The binder covers a mixed patch of a bacterial type II toxin-antitoxin system RelE/ParE family toxin. A strand near the toxin's N-terminus offers backbone groups for hydrogen bonding, and the helices beside it present both hydrophobic and charged side chains.

The target sequence is: MPFEIILAPEANADLRGIRAFHRAEILGAIDSHLQYAPTNLSRSRIKRLRLIDSPAYRLRVGDYRVYYDVNDDAQTVNILRVIHKGDSARYLGEAGGDA

The binder is a 126-residue nanobody (VHH) that starts as: EVQLVESGGGLVQPGGSLRLSCAASGRTISTRTMAWFRQAPGQEREFVAGIGGSSGSTLYADSVRGRFTNSRDNSKNTLYLQMNSLRAEDTAVYYCAATLSIRRLVPPTADYYLYWGQGTLVTVSS

Predicted starting complex, target first:
Amino acid sequence: MPFEIILAPEANADLRGIRAFHRAEILGAIDSHLQYAPTNLSRSRIKRLRLIDSPAYRLRVGDYRVYYDVNDDAQTVNILRVIHKGDSARYLGEAGGDA
Amino acid sequence: EVQLVESGGGLVQPGGSLRLSCAASGRTISTRTMAWFRQAPGQEREFVAGIGGSSGSTLYADSVRGRFTNSRDNSKNTLYLQMNSLRAEDTAVYYCAATLSIRRLVPPTADYYLYWGQGTLVTVSS
């Protein structure tokens, strides 16, 4: 049974600010990679972010990074943010409370 | 991509009925959680009715419960809102919306929905 993918309001706002071509690629990647195996790590696509509690995972789609949490009990993937790679270090510093 | 087009709005007397349709194109509607929202002038979009993707679970705003019915025809890729016993306060632009969730309802606020139609106007007036 696939995971429920839930876009948090902030992720929705992020996606609305991304050009339609890139938004379609990101949504396609979320559908293809996160419905059945959201924790199936890969070298370039899905990473576990071990130094912070949340977001716990990152999906890479071109120049964008999709940050999400997975709840195995609820079978949900909560998409928290969709950030351009140029802003990812700043976002992760703020999320983890370190620089 | 999902595209949503609403139809069926119009002018109706209090106590009357209307049926709104939302035609979806792109991905099949049966795999997406969807909702109807409405917006009166000067107001924020208000949740009206939601339907889960494959679960078919429904949720209604208290103001429309018992009067409105949200249903889906997967063969036509279309969501319907049957509106009965219409009142003046039901006057609004009605929007169809969808999100990525494929089975379950999401929180009933506009911020959780990604895809939106252009809206169809319903006017309830004597």
């Amino acid at each position: 049974m696939p995971f429920e993918i839930i876009l948090a309001p902030e992720a929705n706002a992020d996606l609305r600010g991304i050009r339609a071509f890139h938004r379609a690629e990101i949504l396609g990647a979320i559908d293809s990679h996160l419905q059945y195996a959201p924790t199936n790590l890969s070298r370039s696509r899905i990473k576990r972010l071990r130094l912070i509690d949340s977001p716990a995972y990152r999906l890479r789609v071109g120049d964008y990074r999709v940050y999400y949490d997975v709840n195995d009990d609820a079978q949900t993937v909560n998409i928290l943010r969709v950030i351009h790679k140029g802003d990812s270090a700043r976002y992760l510093g703020e999320a983890g409370g370190d620089a | 991509e999902v595209q949503l087009v609403e139809s069926g709005g119009g002018l109706v007397q209090p106590g009357g009925s209307l049926r709104l349709s939302c035609a979806a194109s792109g991905r099949t509607i049966s795999t997406r959680t969807m909702a109807w929202f409405r917006q009166a002038p000067g107001q924020e979009r208000e949740f009206v009715a939601g339907i889960g993707g494959s679960s078919g679970s429904t949720l209604y705003a208290d103001s429309v419960r018992g009067r409105f019915t949200n249903s889906r025809d997967n063969s036509k890729n279309t969501l319907y809102l049957q509106m009965n016993s219409l009142r003046a306060e039901d006057t609004a632009v009605y929007y169809c919306a969808a999100t990525l969730s494929i089975r379950r309802l999401v929180p009933p606020t506009a911020d959780y929905y990604l895809y939106w139609g252009q809206g169809t106007l319903v006017t309830v007036s004597s």

Most of its contacts come from the CDR3 loop, where every swap below sits. Residues are numbered sequentially along each chain, with no antibody numbering scheme. Each candidate is built on and compared with the template, meaning the best design so far. All structures and outcomes here are computed, not measured.

## Asparagine at 112

How does Y112→N rate as a change to binding? Harmful, most likely: the predicted loss is large. The binder's Y112 rests against target I6 and P9, and with asparagine there the complex has no reliable predicted structure. A small polar amide probably cannot replace an aromatic ring on this nonpolar surface. The starting design remains the template.

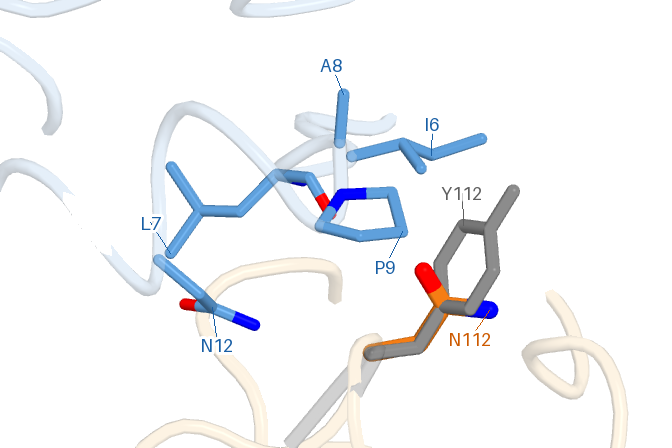
Y112→N is overlaid on the template's pose near target I6, P9 and N12, with the old side chain gray, the new one orange and target residues blue. In every panel, a dashed line is a polar contact in that particular model; a bond that most other predictions lack is treated as absent in the text.

## Tyrosine at 110, aspartate at 113

Will the target be bound less tightly after A110→Y + Y113→D? Yes, far less tightly, according to the prediction. The binder's A110 has no consistent target contact and Y113 only grazes target N12, yet the candidate cannot be placed with confidence. Those sparse contacts don't explain the loss, and neither swap can be singled out. Both are dropped.

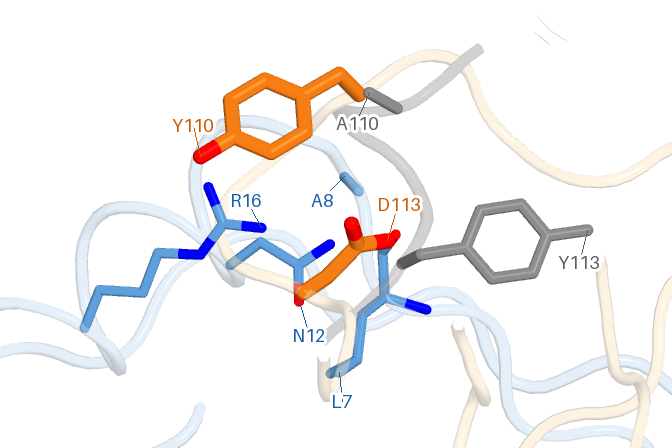
A110→Y + Y113→D is overlaid on the template's pose beside target L7, A8, N12 and R16.

## Lysine at 104

Does R104→K affect how the nanobody binds? It doesn't appear to: predicted binding is about the same. Like arginine, lysine lies against target E4 and hydrogen-bonds to it through its own backbone. Arginine's bond to the backbone of target A74 disappears, which suggests that bond is dispensable. With no gain, the template keeps R104.

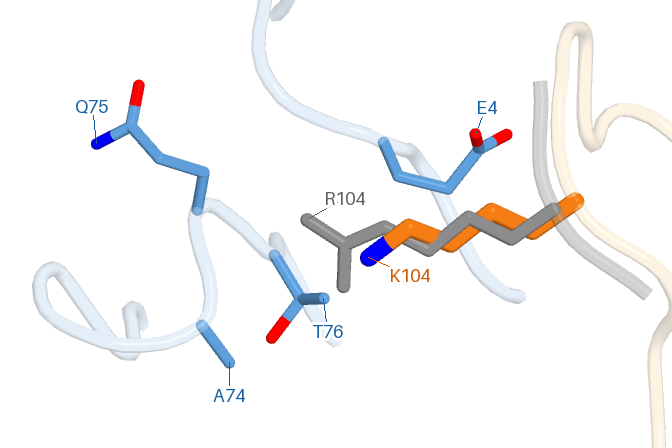
R104→K is shown with target E4, A74, Q75 and T76.

## Phenylalanine at 114

What is the verdict on L114→F? Most likely harmful, with a steep fall in predicted binding. The binder's L114 nestles against target L7 and L27, whereas the phenylalanine candidate finds no convincing fit. Both side chains are hydrophobic, so the trouble may be the size and flat shape of the ring. The template is unchanged.

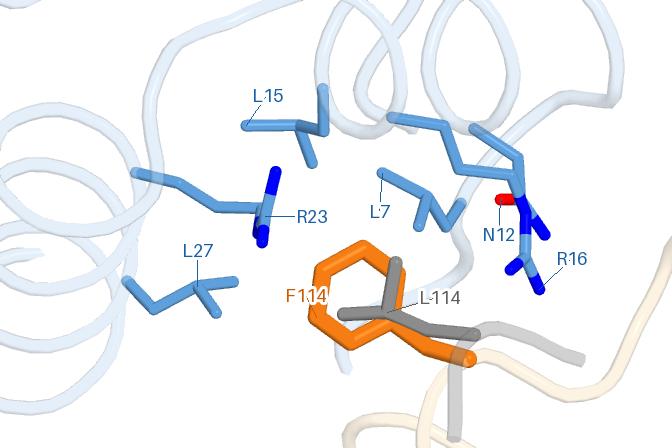
L114→F is shown among target L7, L15, R16 and L27.

## Asparagine at 103

Will R103→N loosen the hold on the target? Yes, the predicted hold is much weaker. The binder's R103 touches target M1, hydrogen-bonds to the backbone of P2, and engages E4 through both its own backbone and a salt bridge. Asparagine leaves the binding mode uncertain, plausibly because it lacks arginine's reach and positive charge. R103 stays.

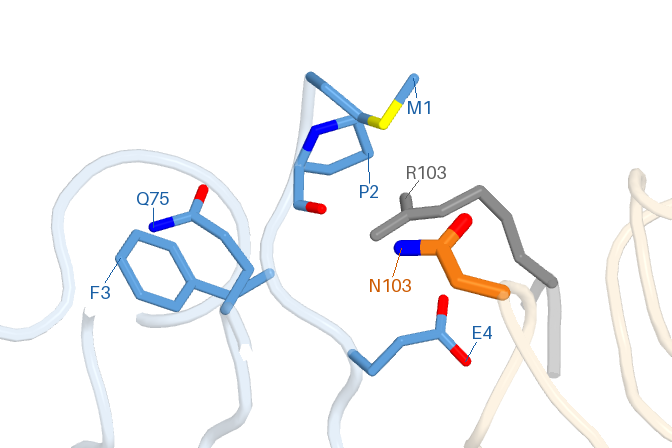
R103→N is laid onto the template's pose near target M1, P2, E4 and Q75.

## Phenylalanine at 100, leucine at 102

Does L100→F + I102→L make a difference? It seems to: predicted binding weakens. In the template, L100 sits against target I5, L7 and L27, while I102 touches target P2. The candidate has no dependable pose to compare. A ring at 100 might crowd that hydrophobic cluster, but this pair alone cannot assign the blame. Neither swap is kept.

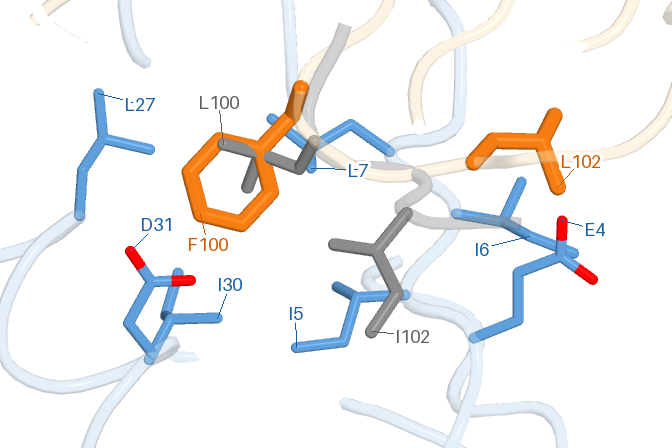
L100→F + I102→L is shown with target E4, I5, L7 and L27.

## Methionine at 101

How should we rate S101→M? Probably harmful, and by a wide computed margin. The binder's S101 hydrogen-bonds to target E4, and with methionine no clear bound arrangement emerges. Methionine removes the hydroxyl and adds length, either of which could be costly so close to the target's strand. Serine stays.

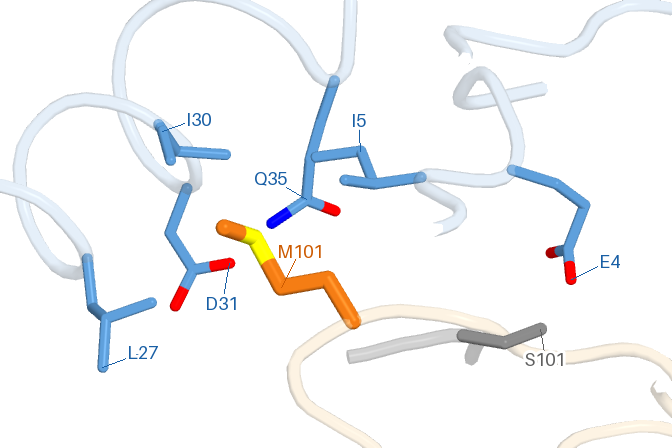
S101→M is overlaid on the template's pose near target E4, I5, I30 and D31.

## Arginine at 113

Is the target held less tightly after Y113→R? Yes, predicted binding is far weaker, and the nanobody's placement becomes unreliable. The tyrosine's glancing contact with target N12 doesn't account for this. It may help shape the loop, or the new positive charge may sit poorly near target R16. The swap is discarded.

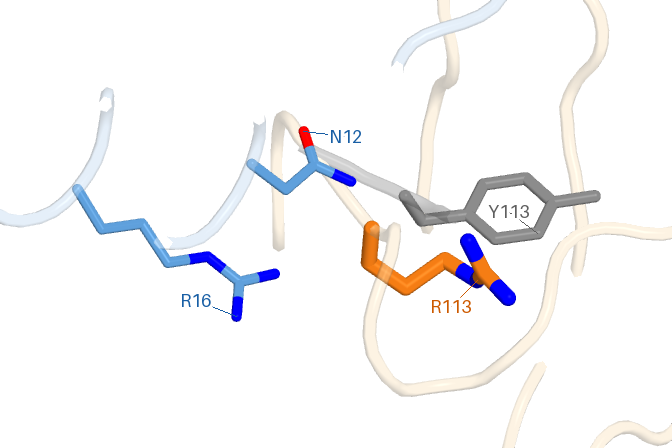
Y113→R is laid onto the template's pose beside target N12 and R16.

## Valine at 103

Does R103→V alter binding? Apparently so: modelled binding weakens sharply, with no trustworthy pose. Short, nonpolar valine cannot reproduce arginine's salt bridge to target E4 or its hydrogen bond to the backbone of target P2. Since asparagine also fares badly, length, charge or both probably matter here. The template keeps its arginine.

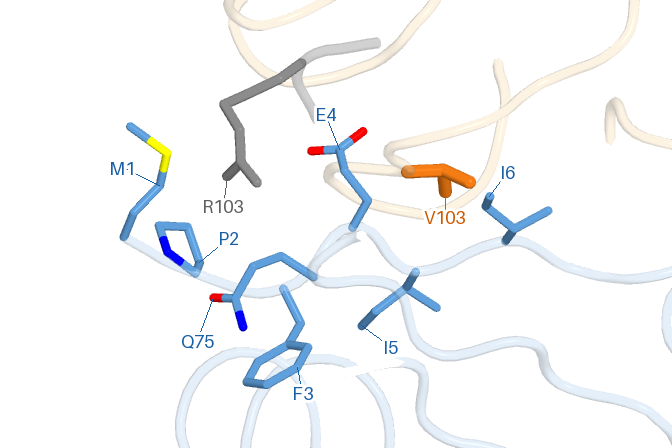
R103→V is overlaid on the template's pose near target M1, P2, F3 and E4.

## Leucine at 102

How does I102→L rate on its own? Neutral, most likely, as predicted binding hardly moves. Isoleucine leans on target P2, while leucine gives up that contact and makes a backbone hydrogen bond to target E4. The template keeps I102, but this tolerance points to L100→F as the likelier cause of the earlier pair's decline.

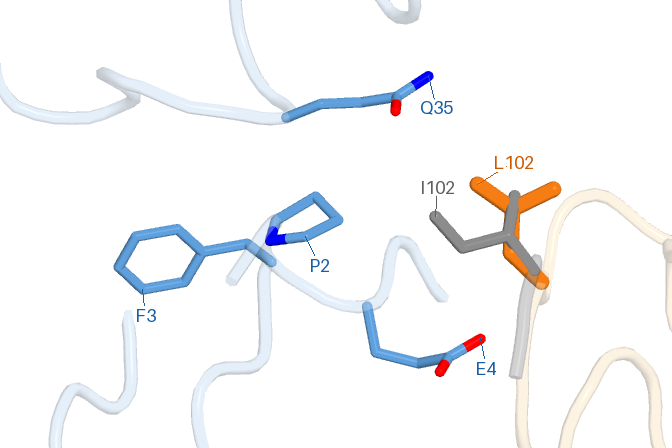
I102→L is shown with target P2, F3, E4 and Q35.

## Threonine at 102, arginine at 113

Will binding be looser after I102→T + Y113→R? Yes, it is predicted to be much looser. The template's I102 meets target P2 and its Y113 brushes target N12, but the candidate's contacts are too uncertain to read. Y113→R causes a large loss by itself, so we learn little about threonine at 102. Both swaps are set aside.

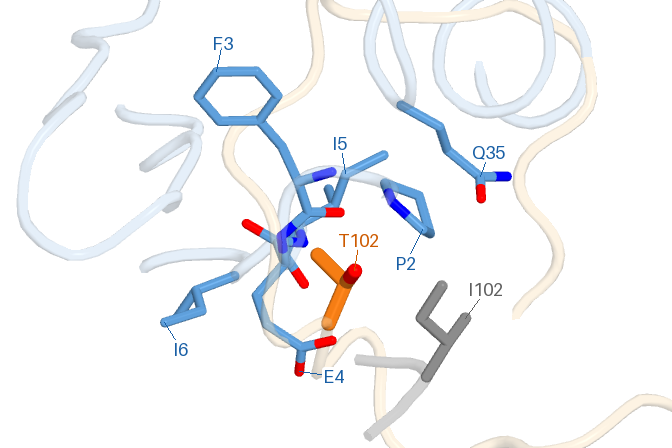
I102→T is laid onto the template's pose near target P2, F3, E4 and Q35.

## Arginine at 112, phenylalanine at 113

Does Y112→R + Y113→F change how the target is bound? It seems to: computed binding drops heavily, and the pose is unresolved. A charged side chain replaces the ring covering target I6 and P9, while position 113 loses its hydroxyl. Losing the ring would echo Y112→N, though either swap could contribute. Both tyrosines remain.

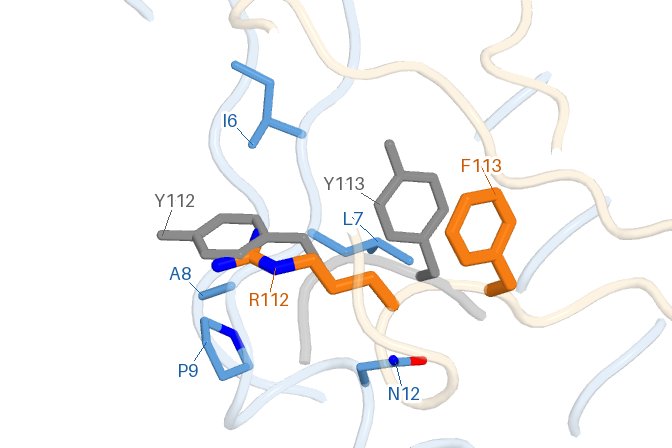
Y112→R + Y113→F is shown with target I6, A8, P9 and N12.

## Serine at 114

How does L114→S measure up? Harmful, most likely, with far weaker predicted binding and no settled placement. Serine is probably too small and polar to cover target L7 and L27 as leucine does. Together with the phenylalanine result, this suggests a need for both hydrophobicity and a suitable shape. Serine is not adopted.

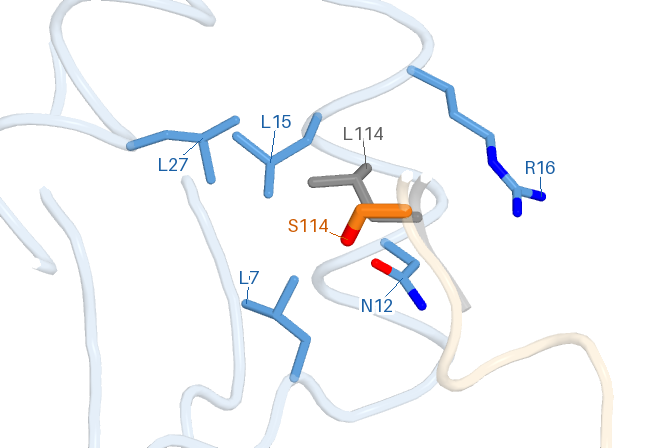
L114→S is overlaid on the template's pose among target L7, L15, R16 and L27.

## Tyrosine at 102, tryptophan at 104

Will I102→Y + R104→W weaken the grip? Yes, greatly, in the prediction. The template's I102 contacts target P2 and its R104 contacts target E4 and A74, while the candidate yields no credible complex. Bulky rings may keep this stretch from lying along the target's strand, but their separate effects are unknown. Neither carries forward.

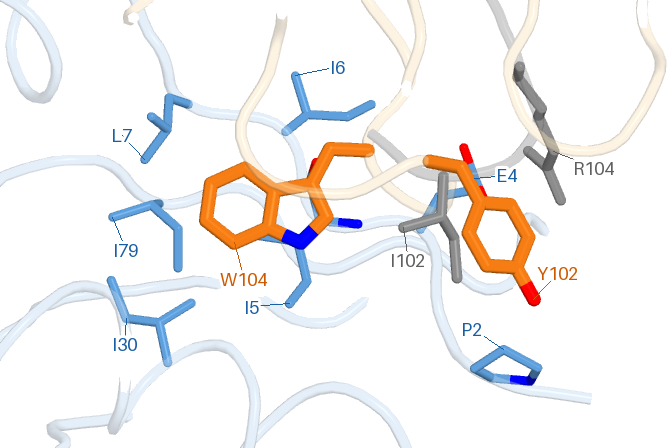
I102→Y + R104→W is laid onto the template's pose near target P2, E4, I5 and I6.

## Tryptophan at 115

Does Y115→W affect binding? It seems to: predicted binding improves greatly. Tyrosine only skims target L27, whereas tryptophan packs against it, probably because its larger ring system reaches further across the hydrophobic side chain. Elsewhere, the binder's S101 trades its hydrogen bond to target E4 for packing against that residue and a hydrogen bond to the backbone of target I5. This candidate becomes the template.

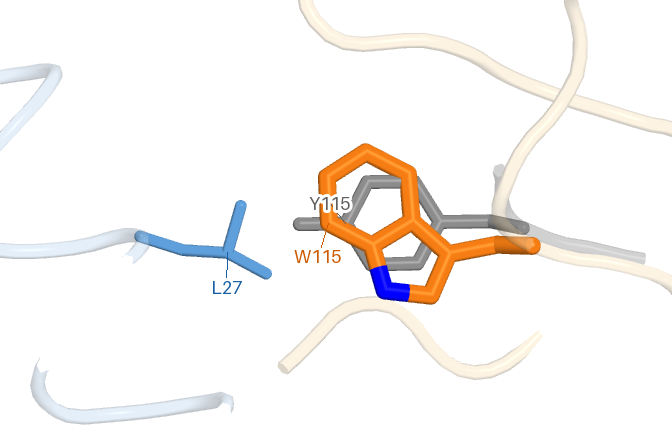
Y115→W is shown beside target L27.

## Lysine at 104, isoleucine at 114

How does R104→K + L114→I rate? Beneficial, most likely: predicted binding is stronger than with W115 alone. K104 retains just the backbone hydrogen bond to target E4. I114 keeps the contact with target L7, touches L15 in place of L27, and loses the backbone bond that L114 makes to target R16 in this template. The binder's Y113 now bonds to R16 through its backbone, and R103 gains packing against E4.

Isoleucine may suit a site where W115 already covers L27. R104→K looked neutral earlier, but neither swap is tested alone on this template, so the credit belongs to the pair. Both join the template.

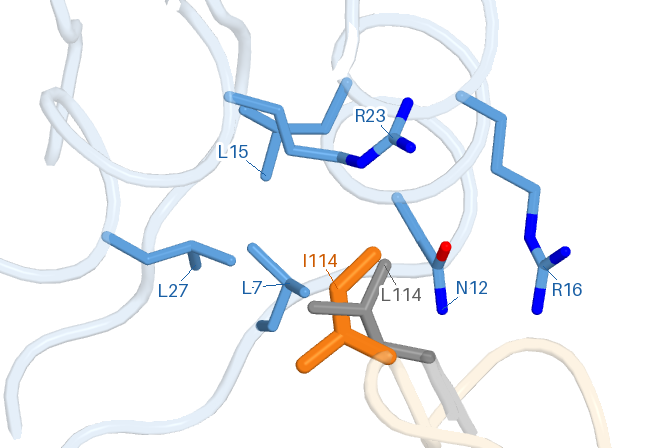
L114→I is shown among target L7, L15, R16 and L27.

## Asparagine at 112, phenylalanine at 114

Will the target be bound less tightly after Y112→N + I114→F? Yes, less tightly, by the prediction. N112 hydrogen-bonds to target N12 but gives up tyrosine's packing on I6 and P9. F114 keeps target L7 and L15 and adds R16 and L27, while the binder's D111 gains a backbone bond to R16.

Further along the interface, S101 loses its backbone pairing with target I5, and R103 leaves target M1 and P2 for the backbones of A74 and Q75. The new contacts apparently do not repay the lost ones. Each swap was also unfavorable alone on the starting design, and neither is kept.

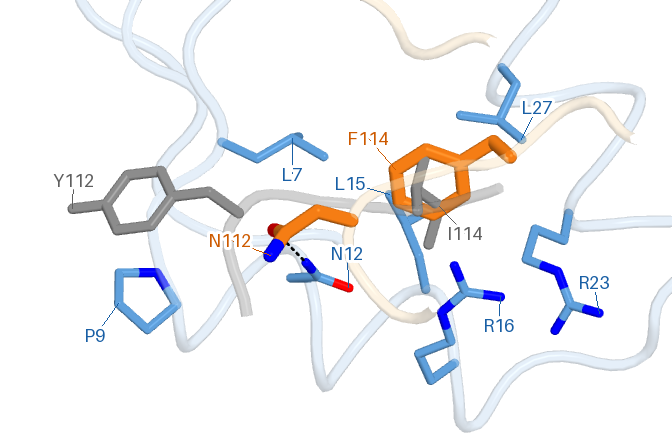
Y112→N + I114→F is shown with target L7, P9, N12, L15, R16 and L27.

## What the target wants

The best design overall carries R104→K + L114→I + Y115→W. It is predicted to bind far better than the start, with moderate confidence in its modelled interface.

Its sequence is: EVQLVESGGGLVQPGGSLRLSCAASGRTISTRTMAWFRQAPGQEREFVAGIGGSSGSTLYADSVRGRFTNSRDNSKNTLYLQMNSLRAEDTAVYYCAATLSIRKLVPPTADYYIWWGQGTLVTVSS

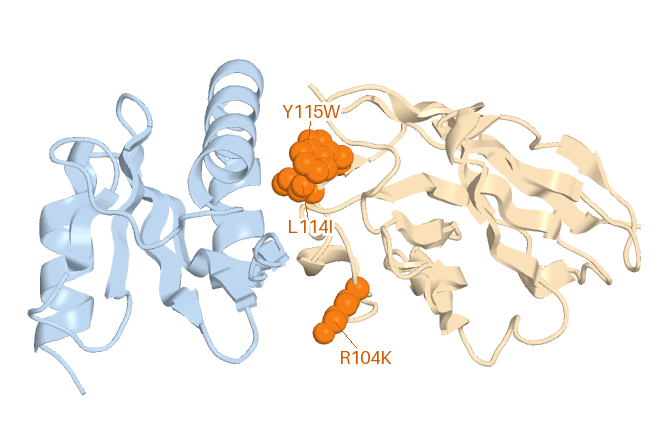
The whole final complex is shown with the target pale blue, the binder pale orange and the side chains that differ from the start as orange spheres.

Along the target's strand, the predictions favor a loop that lies close enough for backbone hydrogen bonds, from binder S101 to target I5 and from binder positions 102 to 104 to target E4. They prefer a small serine at 101 and a long, positive arginine at 103, and tolerate leucine at 102 and lysine at 104.

Over the hydrophobic surface, they favor medium aliphatic side chains at binder positions 100 and 114, tyrosine at 112 against target I6 and P9, and tryptophan at 115 against target L27, the clearest single gain. Y113 is worth keeping despite its modest contacts. In the binder's CDR1, R32 forms a salt bridge with target D31, and in CDR3, D111 contacts target P9 and N12, though neither position is tested.

The predictions argue against shortening R103, putting methionine at 101 or arginine at 113, removing the ring at 112, and using serine or phenylalanine at 114. Aromatics at 100, 102 and 104 also look risky, although that evidence comes only from paired swaps.